# A nanobody against a phage CI repressor domain

The surface covered by this nanobody was largely helical, a patch of hydrophobic side chains bordered by a histidine, a glutamate and a short loop. It belonged to a bacteriophage CI repressor N-terminal domain-containing protein from Alphaproteobacteria. All structures and binding effects described here were computed, not measured.

Target sequence: MVKRDISASNSSSTIVTIDDLAAHFGVSRSTVKNWYHRDGVIRPCIAIGNVVRFDLAECEQRLLARSRKSHKSAE

Starting nanobody: QVQLQESGGGLVQPGGSLRLSCAASGSIISKYNNGWYRQDPGKGRELVALINSGGSIYYAGSVKGRFTISRDNAKNTVYLEMSSLKPEDTAVYYCNAYRFSDGGGLNVFWGQGTQVTVSS

A model of the two together, with the target as the first chain:
């Protein structure tokens, strides 16, 4: 379905929903909600009422940075 | 366990091209999200390009239109084709492979890096 990259409607490159993050990272919605609400490791770039959106690249970077301390790369 | 080895870095003139390779062993690379990152000394790693396990692609704004990420499943290798290179693209380039478990735990493997230098 995607011809190239997924584009956001704003100047941000990729603005996504909780469902989109879950699909992208291969986790449940509950896991994404825990990252947002319980852990505070990701944060939305848009949060107006029930509308919550995230920057995909920011979320990816935050998730990898947090895990760096608790998980060493295998080489 | 996944082992990753970058190659293809080097010295190139501004406007030149390079193709970086990230060869994986120990597992099928397409089961993972794969990214290319770059790092200047004293700075954090910057995401350059990402291809997730489903094949969706992201590029940083600074490289969009000049760099292309791709994955060759038969060779178990991820590539970064870089064109129209600029001095500011000078950095150590790293590839990774990562996957989240159902509980949100992260499994990540990094390569050792390959130097790209763009200088006249």
């Amino acid at each position: 379905m995607v011809k190239r990259d997924i584009s956001a409607s704003n100047s941000s490159s990729t603005i996504v929903t909780i469902d989109d993050l879950a699909a992208h990272f291969g986790v449940s919605r509950s896991t994404v909600k825990n990252w947002y609400h319980r852990d505070g490791v990701i944060r939305p770039c848009i949060a107006i009422g029930n509308v919550v959106r995230f920057d995909l690249a920011e979320c990816e970077q935050r998730l990898l940075a947090r895990s760096r301390k608790s998980h060493k790369s295998a080489e | 366990q996944v082992q990753l080895q970058e190659s293809g870095g080097g010295l190139v003139q501004p406007g030149g091209s390079l193709r970086l390779s990230c060869a994986a062993s120990g597992s099928i690379i397409s089961k993972y999200n794969n990214g290319w990152y770059r790092q200047d000394p004293g700075k954090g790693r910057e995401l350059v390009a990402l291809i997730n396990s489903g094949g969706s692609i992201y590029y940083a704004g600074s490289v969009k239109g000049r760099f292309t990420i791709s994955r060759d499943n038969a060779k178990n290798t991820v590539y970064l084709e870089m064109s129209s290179l600029k001095p500011e693209d000078t950095a150590v380039y790293y590839c990774n492979a990562y996957r989240f478990s159902d509980g949100g735990g992260l499994n990540v493997f990094w390569g050792q890096g390959t130097q790209v230098t763009v200088s006249s």

Numbering runs sequentially along each chain and follows no antibody scheme. Initially, the binder's CDR3 lay across target Phe25, Trp35, Leu63 and Leu64, while CDR2 met His24 and Ala57, and framework Tyr37 hydrogen-bonded to Glu60. Each step mutated the reference, meaning the best binder up to that point.

## Step 1: Tyr98Pro/Phe100His

As a variant of the reference, Tyr98Pro/Phe100His was predicted to be a much weaker binder. In CDR3, Tyr98 had hydrogen-bonded to target Glu60 and packed against Phe25 and Leu64, while Phe100 had covered Phe25, Val27, Trp35 and Leu63. No reliable complex emerged, plausibly because proline removed one ring and histidine made the other more polar.

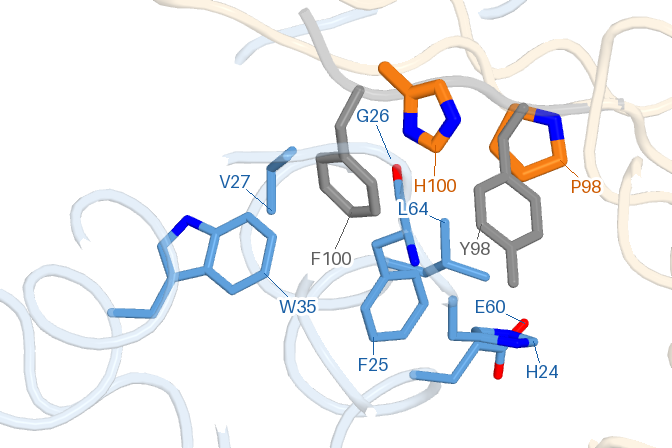
Tyr98Pro/Phe100His overlaid on the reference pose near target Phe25, Trp35 and Glu60, with old side chains gray, new ones orange and target residues blue. In every panel, a dashed line is a polar contact in that particular model; the description keeps to bonds found in a majority of the models.

## Step 2: Leu50Asn/Leu106Arg

Per the model, Leu50Asn/Leu106Arg probably raised affinity, and it became the reference. In CDR2, Leu50 had rested on target His24, which Asn50 only grazed. In CDR3, Leu106 had packed against target Leu64 and Ser67, whereas Arg106 hydrogen-bonded to the backbone of Leu64 and Arg66, despite the latter's like charge. Arginine suits the exposed carbonyls at a helix end, although neither mutation was tested alone.

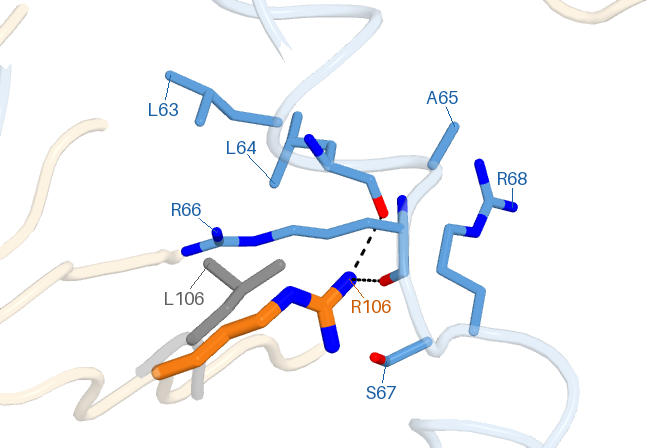
Leu106Arg beside target Leu64, Arg66 and Ser67.

## Step 3: Asn33Gly/Val108Tyr

Set against the reference, Asn33Gly/Val108Tyr was computed to be far worse, with no credible docking. Asn33 in CDR1 had brushed target His24 and Phe25, and Val108 in CDR3 had packed against Leu64. Glycine may have loosened its loop, or tyrosine crowded the interface.

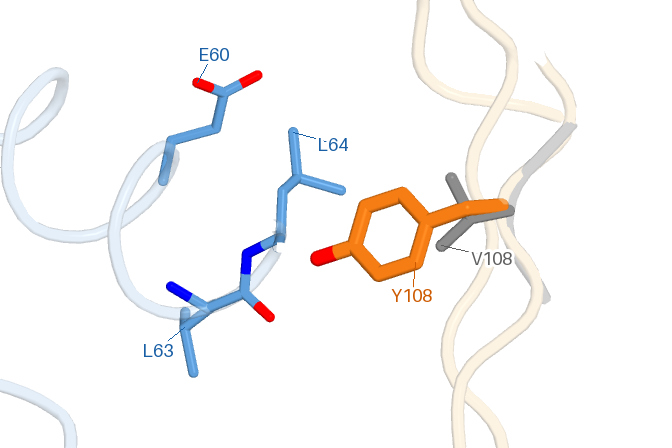
Val108Tyr overlaid on the reference pose near target Glu60, Leu63 and Leu64.

## Step 4: Tyr58Arg

Tyr58Arg made a weaker predicted binder than the reference. The CDR2 tyrosine had lain against target Thr14 and Ala57; arginine packed against Leu56 instead. Binder Tyr37 also lost its packing with Glu60, and Phe100 with Leu64. A flat ring apparently suited this spot better than a flexible, charged chain.

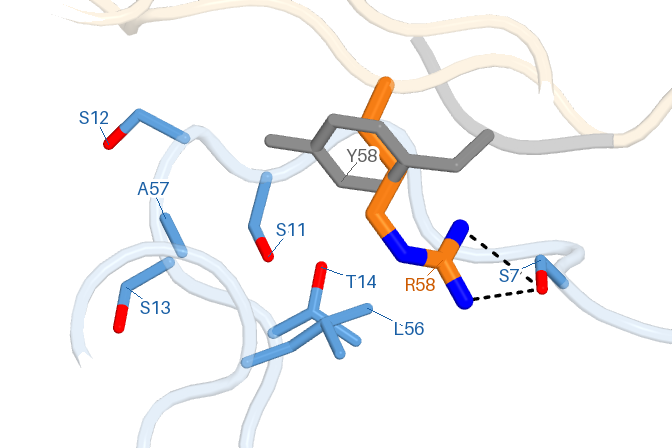
Tyr58Arg beside target Thr14, Leu56 and Ala57.

## Step 5: Tyr59Thr/Phe100Leu

According to the model, Tyr59Thr/Phe100Leu probably left affinity about unchanged, and the reference stood. CDR2 position 59 scarcely reached the target with either residue. Leu100 kept phenylalanine's contacts with target Phe25, Trp35 and Leu63 but missed Leu64, suggesting that a sizeable aliphatic group could serve here.

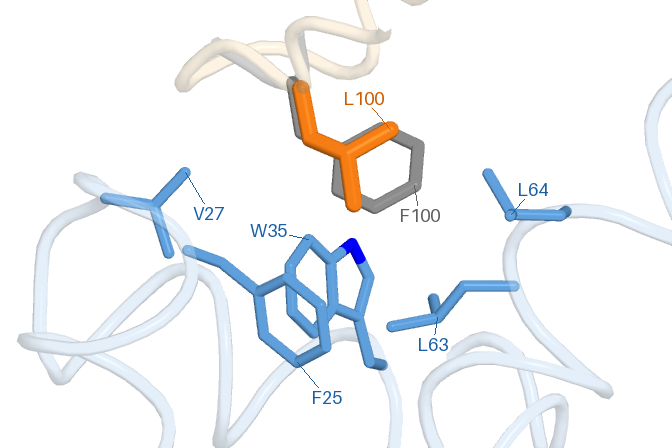
Phe100Leu among target Phe25, Trp35, Leu63 and Leu64.

## Step 6: Phe100Thr/Asp102Trp

Relative to the reference, Phe100Thr/Asp102Trp fared far worse in prediction, and its placement was uncertain. In CDR3, Asp102 had hydrogen-bonded to target Ser28 and Thr31, which tryptophan was ill equipped to reproduce. Threonine also offered the hydrophobic patch much less surface than Phe100 had.

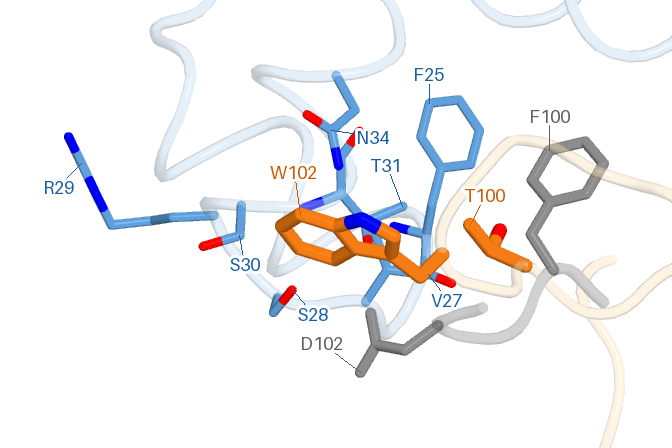
Phe100Thr/Asp102Trp overlaid on the reference pose near target Phe25, Ser28 and Thr31.

## Step 7: Tyr98Arg

As a variant of the reference, Tyr98Arg was expected to bind much more weakly, and no dependable pose was found. Arginine might have paired with target Glu60, tyrosine's hydrogen-bond partner. The result suggested that opposite charge could not replace a ring seated against target Phe25 and Leu64.

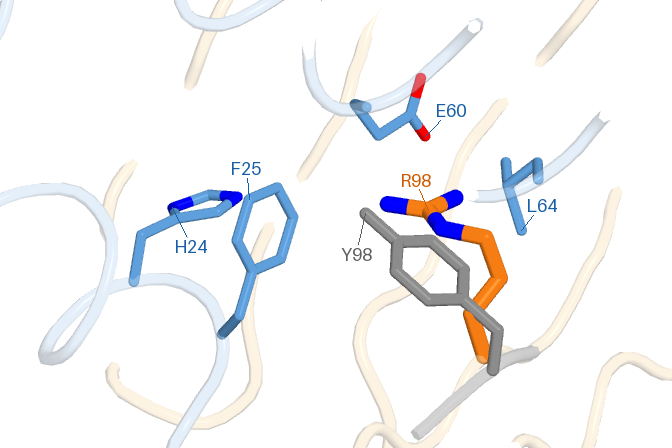
Tyr98Arg overlaid on the reference pose near target Phe25, Glu60 and Leu64.

## Step 8: Asn50Leu/Arg106Pro

Per the model, Asn50Leu/Arg106Pro probably lowered affinity sharply, leaving no convincing complex. Proline could not supply arginine's hydrogen bonds to the target backbone at Leu64 and Arg66, and may have distorted CDR3. Since the starting design had accommodated Leu50, proline was the likelier, though unproven, cause.

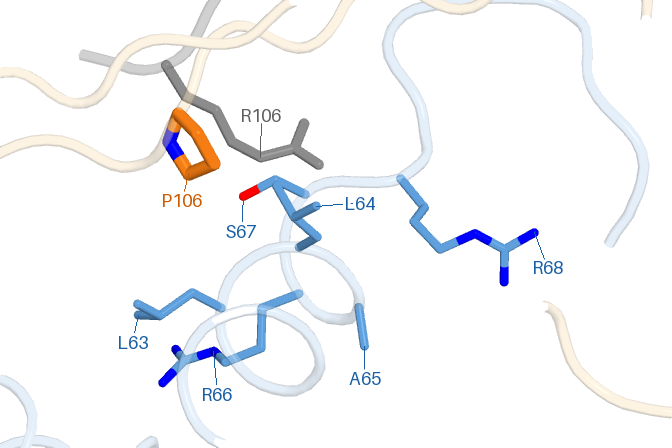
Arg106Pro beside target Leu64, Arg66 and Ser67.

## Step 9: Asn50Leu/Tyr58Asp

Compared with the reference, Asn50Leu/Tyr58Asp was computed to be far worse and did not dock reliably. Asn50 had made only glancing contact with target His24 and Glu60. Aspartate replaced the ring covering target Thr14 and Ala57 with a short, charged group, possibly the larger disturbance.

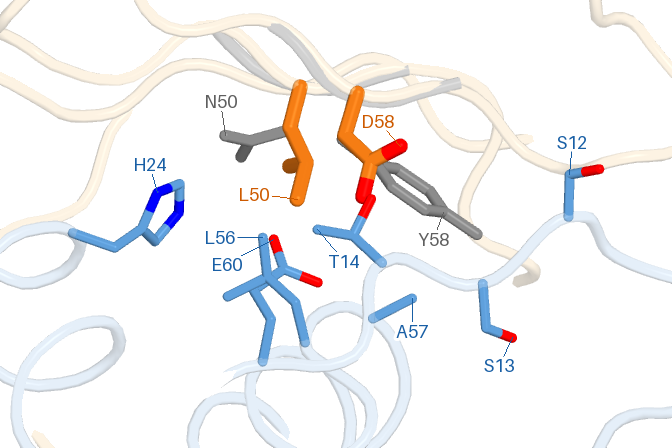
Asn50Leu/Tyr58Asp overlaid on the reference pose near target Thr14, His24 and Ala57.

## Step 10: Phe100Val/Phe109Ile

Phe100Val/Phe109Ile made a much weaker predicted binder, without a trustworthy pose. Valine was perhaps too short to span target Phe25, Trp35 and Leu63 as phenylalanine and leucine had. Phe109 had no lasting target contact, but might have supported CDR3.

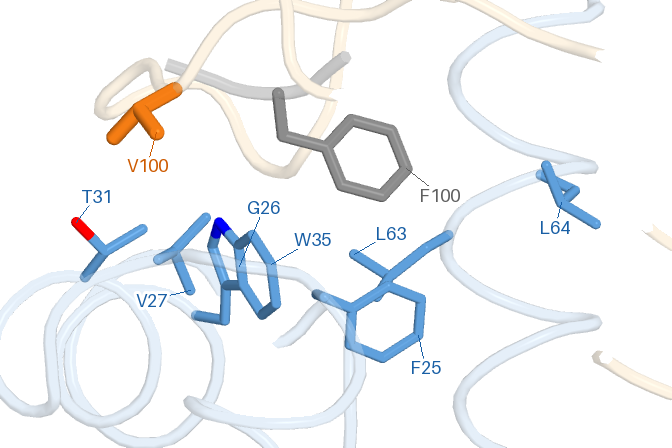
Phe100Val among target Phe25, Trp35 and Leu63.

## Step 11: Asn33Leu/Ser101Tyr

The model indicated that Asn33Leu/Ser101Tyr probably boosted affinity, and both mutations entered the reference. Leu33 packed against target His24 and Phe25, rings that asparagine had merely skimmed. CDR3 position 101 stayed marginal near target Val27, while binder Arg106 gained a hydrogen bond to the Leu63 backbone. Added nonpolar packing was a plausible explanation, though Leu33 was not tested alone.

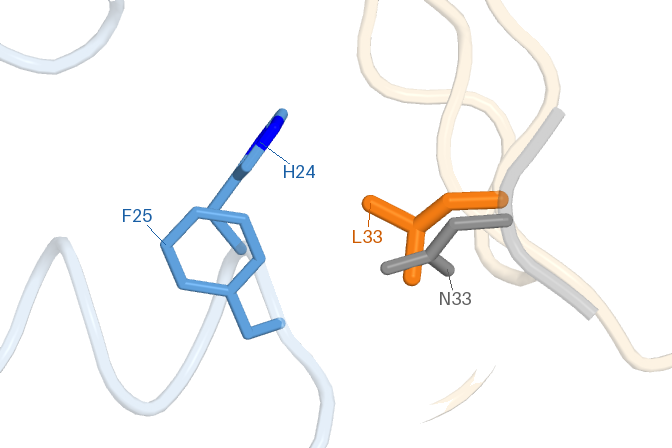
Asn33Leu beside target His24 and Phe25.

## Step 12: Asn52Gln/Ile57Lys

Against the reference, Asn52Gln/Ile57Lys came out far worse in prediction, with no well-defined complex. In CDR2, Asn52 had packed against target His24 and hydrogen-bonded to its backbone, a geometry that the longer glutamine may have upset. Ile57 had no persistent target contact, leaving lysine's role unclear.

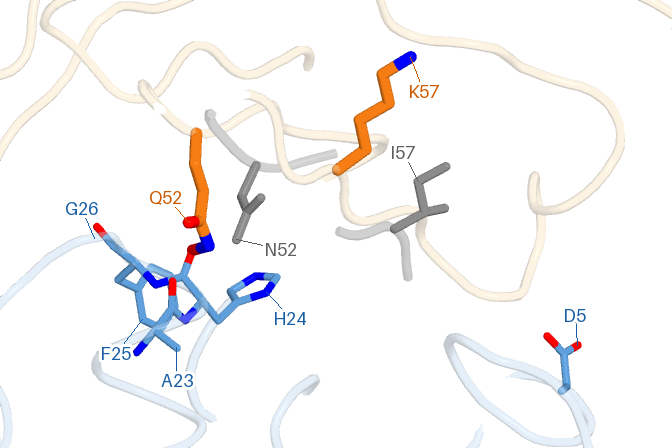
Asn52Gln/Ile57Lys near target Ala23, His24 and Phe25.

## Step 13: Leu33Tyr/Tyr58Thr

As a variant of the reference, Leu33Tyr/Tyr58Thr was predicted to be a far weaker binder and could not be placed reliably. Tyrosine may have overfilled leucine's space beside target His24 and Phe25. Threonine, conversely, was probably too small to cover target Thr14, Leu56 and Ala57 as Tyr58 had.

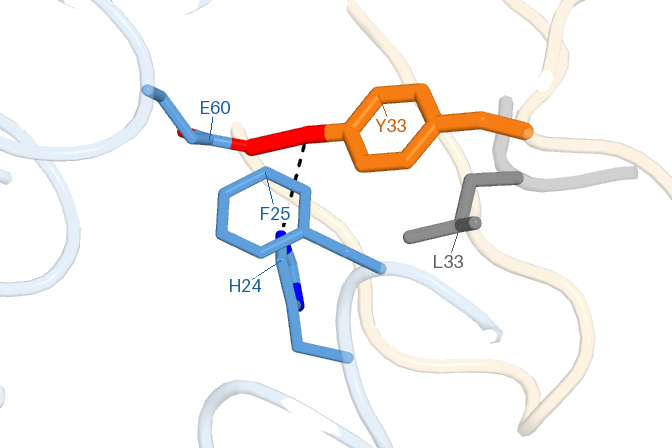
Leu33Tyr beside target His24, Phe25 and Glu60.

## Step 14: Ser53Pro

Per the model, Ser53Pro probably increased affinity, and it was carried forward. Neither residue made sustained contact with the target. However, binder Ser56 gained a hydrogen bond to target His24, and Arg106 gained packing against Leu64. Proline restricts the backbone, so it may have held CDR2 in a favorable shape.

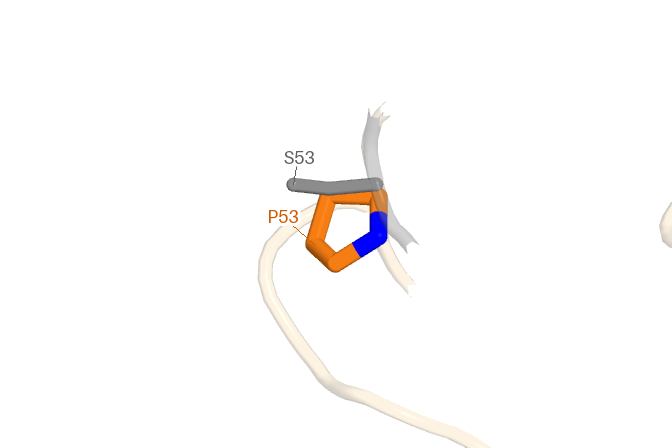
Ser53Pro, with no target residue close enough to be drawn.

## Step 15: Leu33Thr/Asn96Ser

Set against the reference, Leu33Thr/Asn96Ser was computed to be far worse. Thr33 gave up leucine's packing with target His24 and Phe25, and in CDR3, Ser96 lost asparagine's light touch on Leu64. The binder shifted, separating its Tyr98 from Phe25 and breaking the hydrogen bond from its Ser56 to His24. The smaller side chains perhaps left their neighbors unsupported.

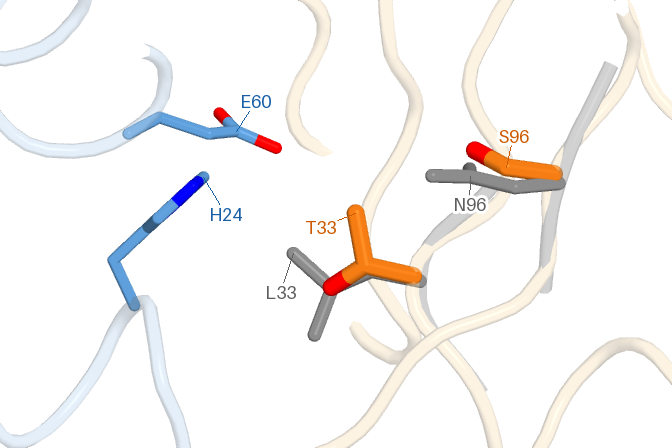
Leu33Thr/Asn96Ser near target His24 and Glu60, with the reference overlaid on the new pose.

## Step 16: Phe100Trp

Phe100Trp made a much weaker predicted binder than the reference and yielded no credible pose. Phenylalanine had fitted among target Phe25, Trp35, Leu63 and Leu64. Tryptophan was also aromatic, so its greater bulk was the probable obstacle.

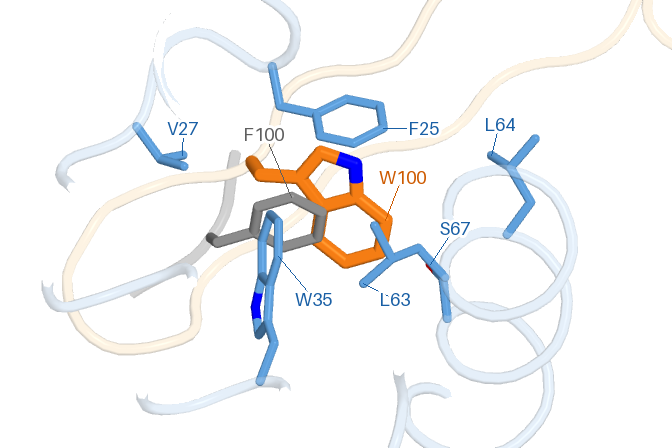
Phe100Trp among target Phe25, Trp35, Leu63 and Leu64.

## Step 17: Asn52Gln/Tyr98His

According to the model, Asn52Gln/Tyr98His probably reduced affinity greatly. Gln52 still hydrogen-bonded to target His24, though no longer to its backbone. His98 retained the hydrogen bond to target Glu60 but lost Phe25. The pose shifted, and binder Tyr37 and Leu47 ceased packing against Glu60. Keeping the same hydrogen-bond partners evidently did not preserve the fit.

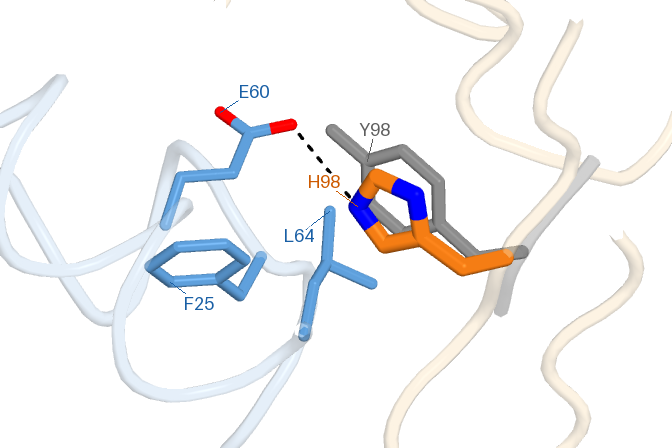
Tyr98His near target Phe25, Glu60 and Leu64, with the reference overlaid on the new pose.

## The final design

The best design came from step 14 and carried Asn33Leu/Leu50Asn/Ser53Pro/Ser101Tyr/Leu106Arg. It was predicted to bind far better than the start, with a confidently modelled interface.

Final nanobody: QVQLQESGGGLVQPGGSLRLSCAASGSIISKYLNGWYRQDPGKGRELVANINPGGSIYYAGSVKGRFTISRDNAKNTVYLEMSSLKPEDTAVYYCNAYRFYDGGGRNVFWGQGTQVTVSS

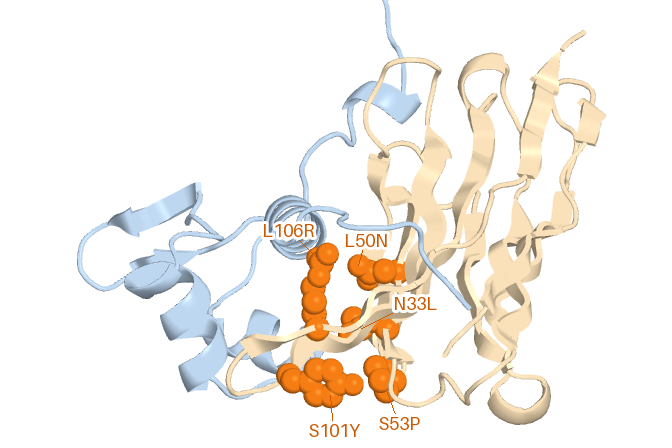
The final complex, with the target pale blue, the binder pale orange and side chains that differ from the start as orange spheres.

## What the target wants

The predictions favored closely fitted hydrophobic side chains over target Phe25, Trp35, Leu63 and Leu64. Binder position 100 suited phenylalanine or leucine, and position 98 suited tyrosine, which combined packing with a hydrogen bond to target Glu60, also held by binder Tyr37. The best design placed Leu33 against target His24 and Phe25, Tyr58 over Thr14, Leu56 and Ala57, and Val108 on Leu64.

Around this core, the models favored hydrogen bonds: binder Asn50, Asn52 and Ser56 to target His24, Asp102 to Ser28 and Thr31, and Arg106 to the backbone of Leu63 and Leu64. Pro53 appeared to help indirectly.

The clearest changes to avoid, each disfavored on its own, were tryptophan at binder position 100 and arginine at 58 or 98. Paired mutations also cautioned, less conclusively, against small or polar residues at 100, loss of the tyrosine at 58 or 98, glycine, threonine or tyrosine at 33, glutamine at 52 and proline at 106.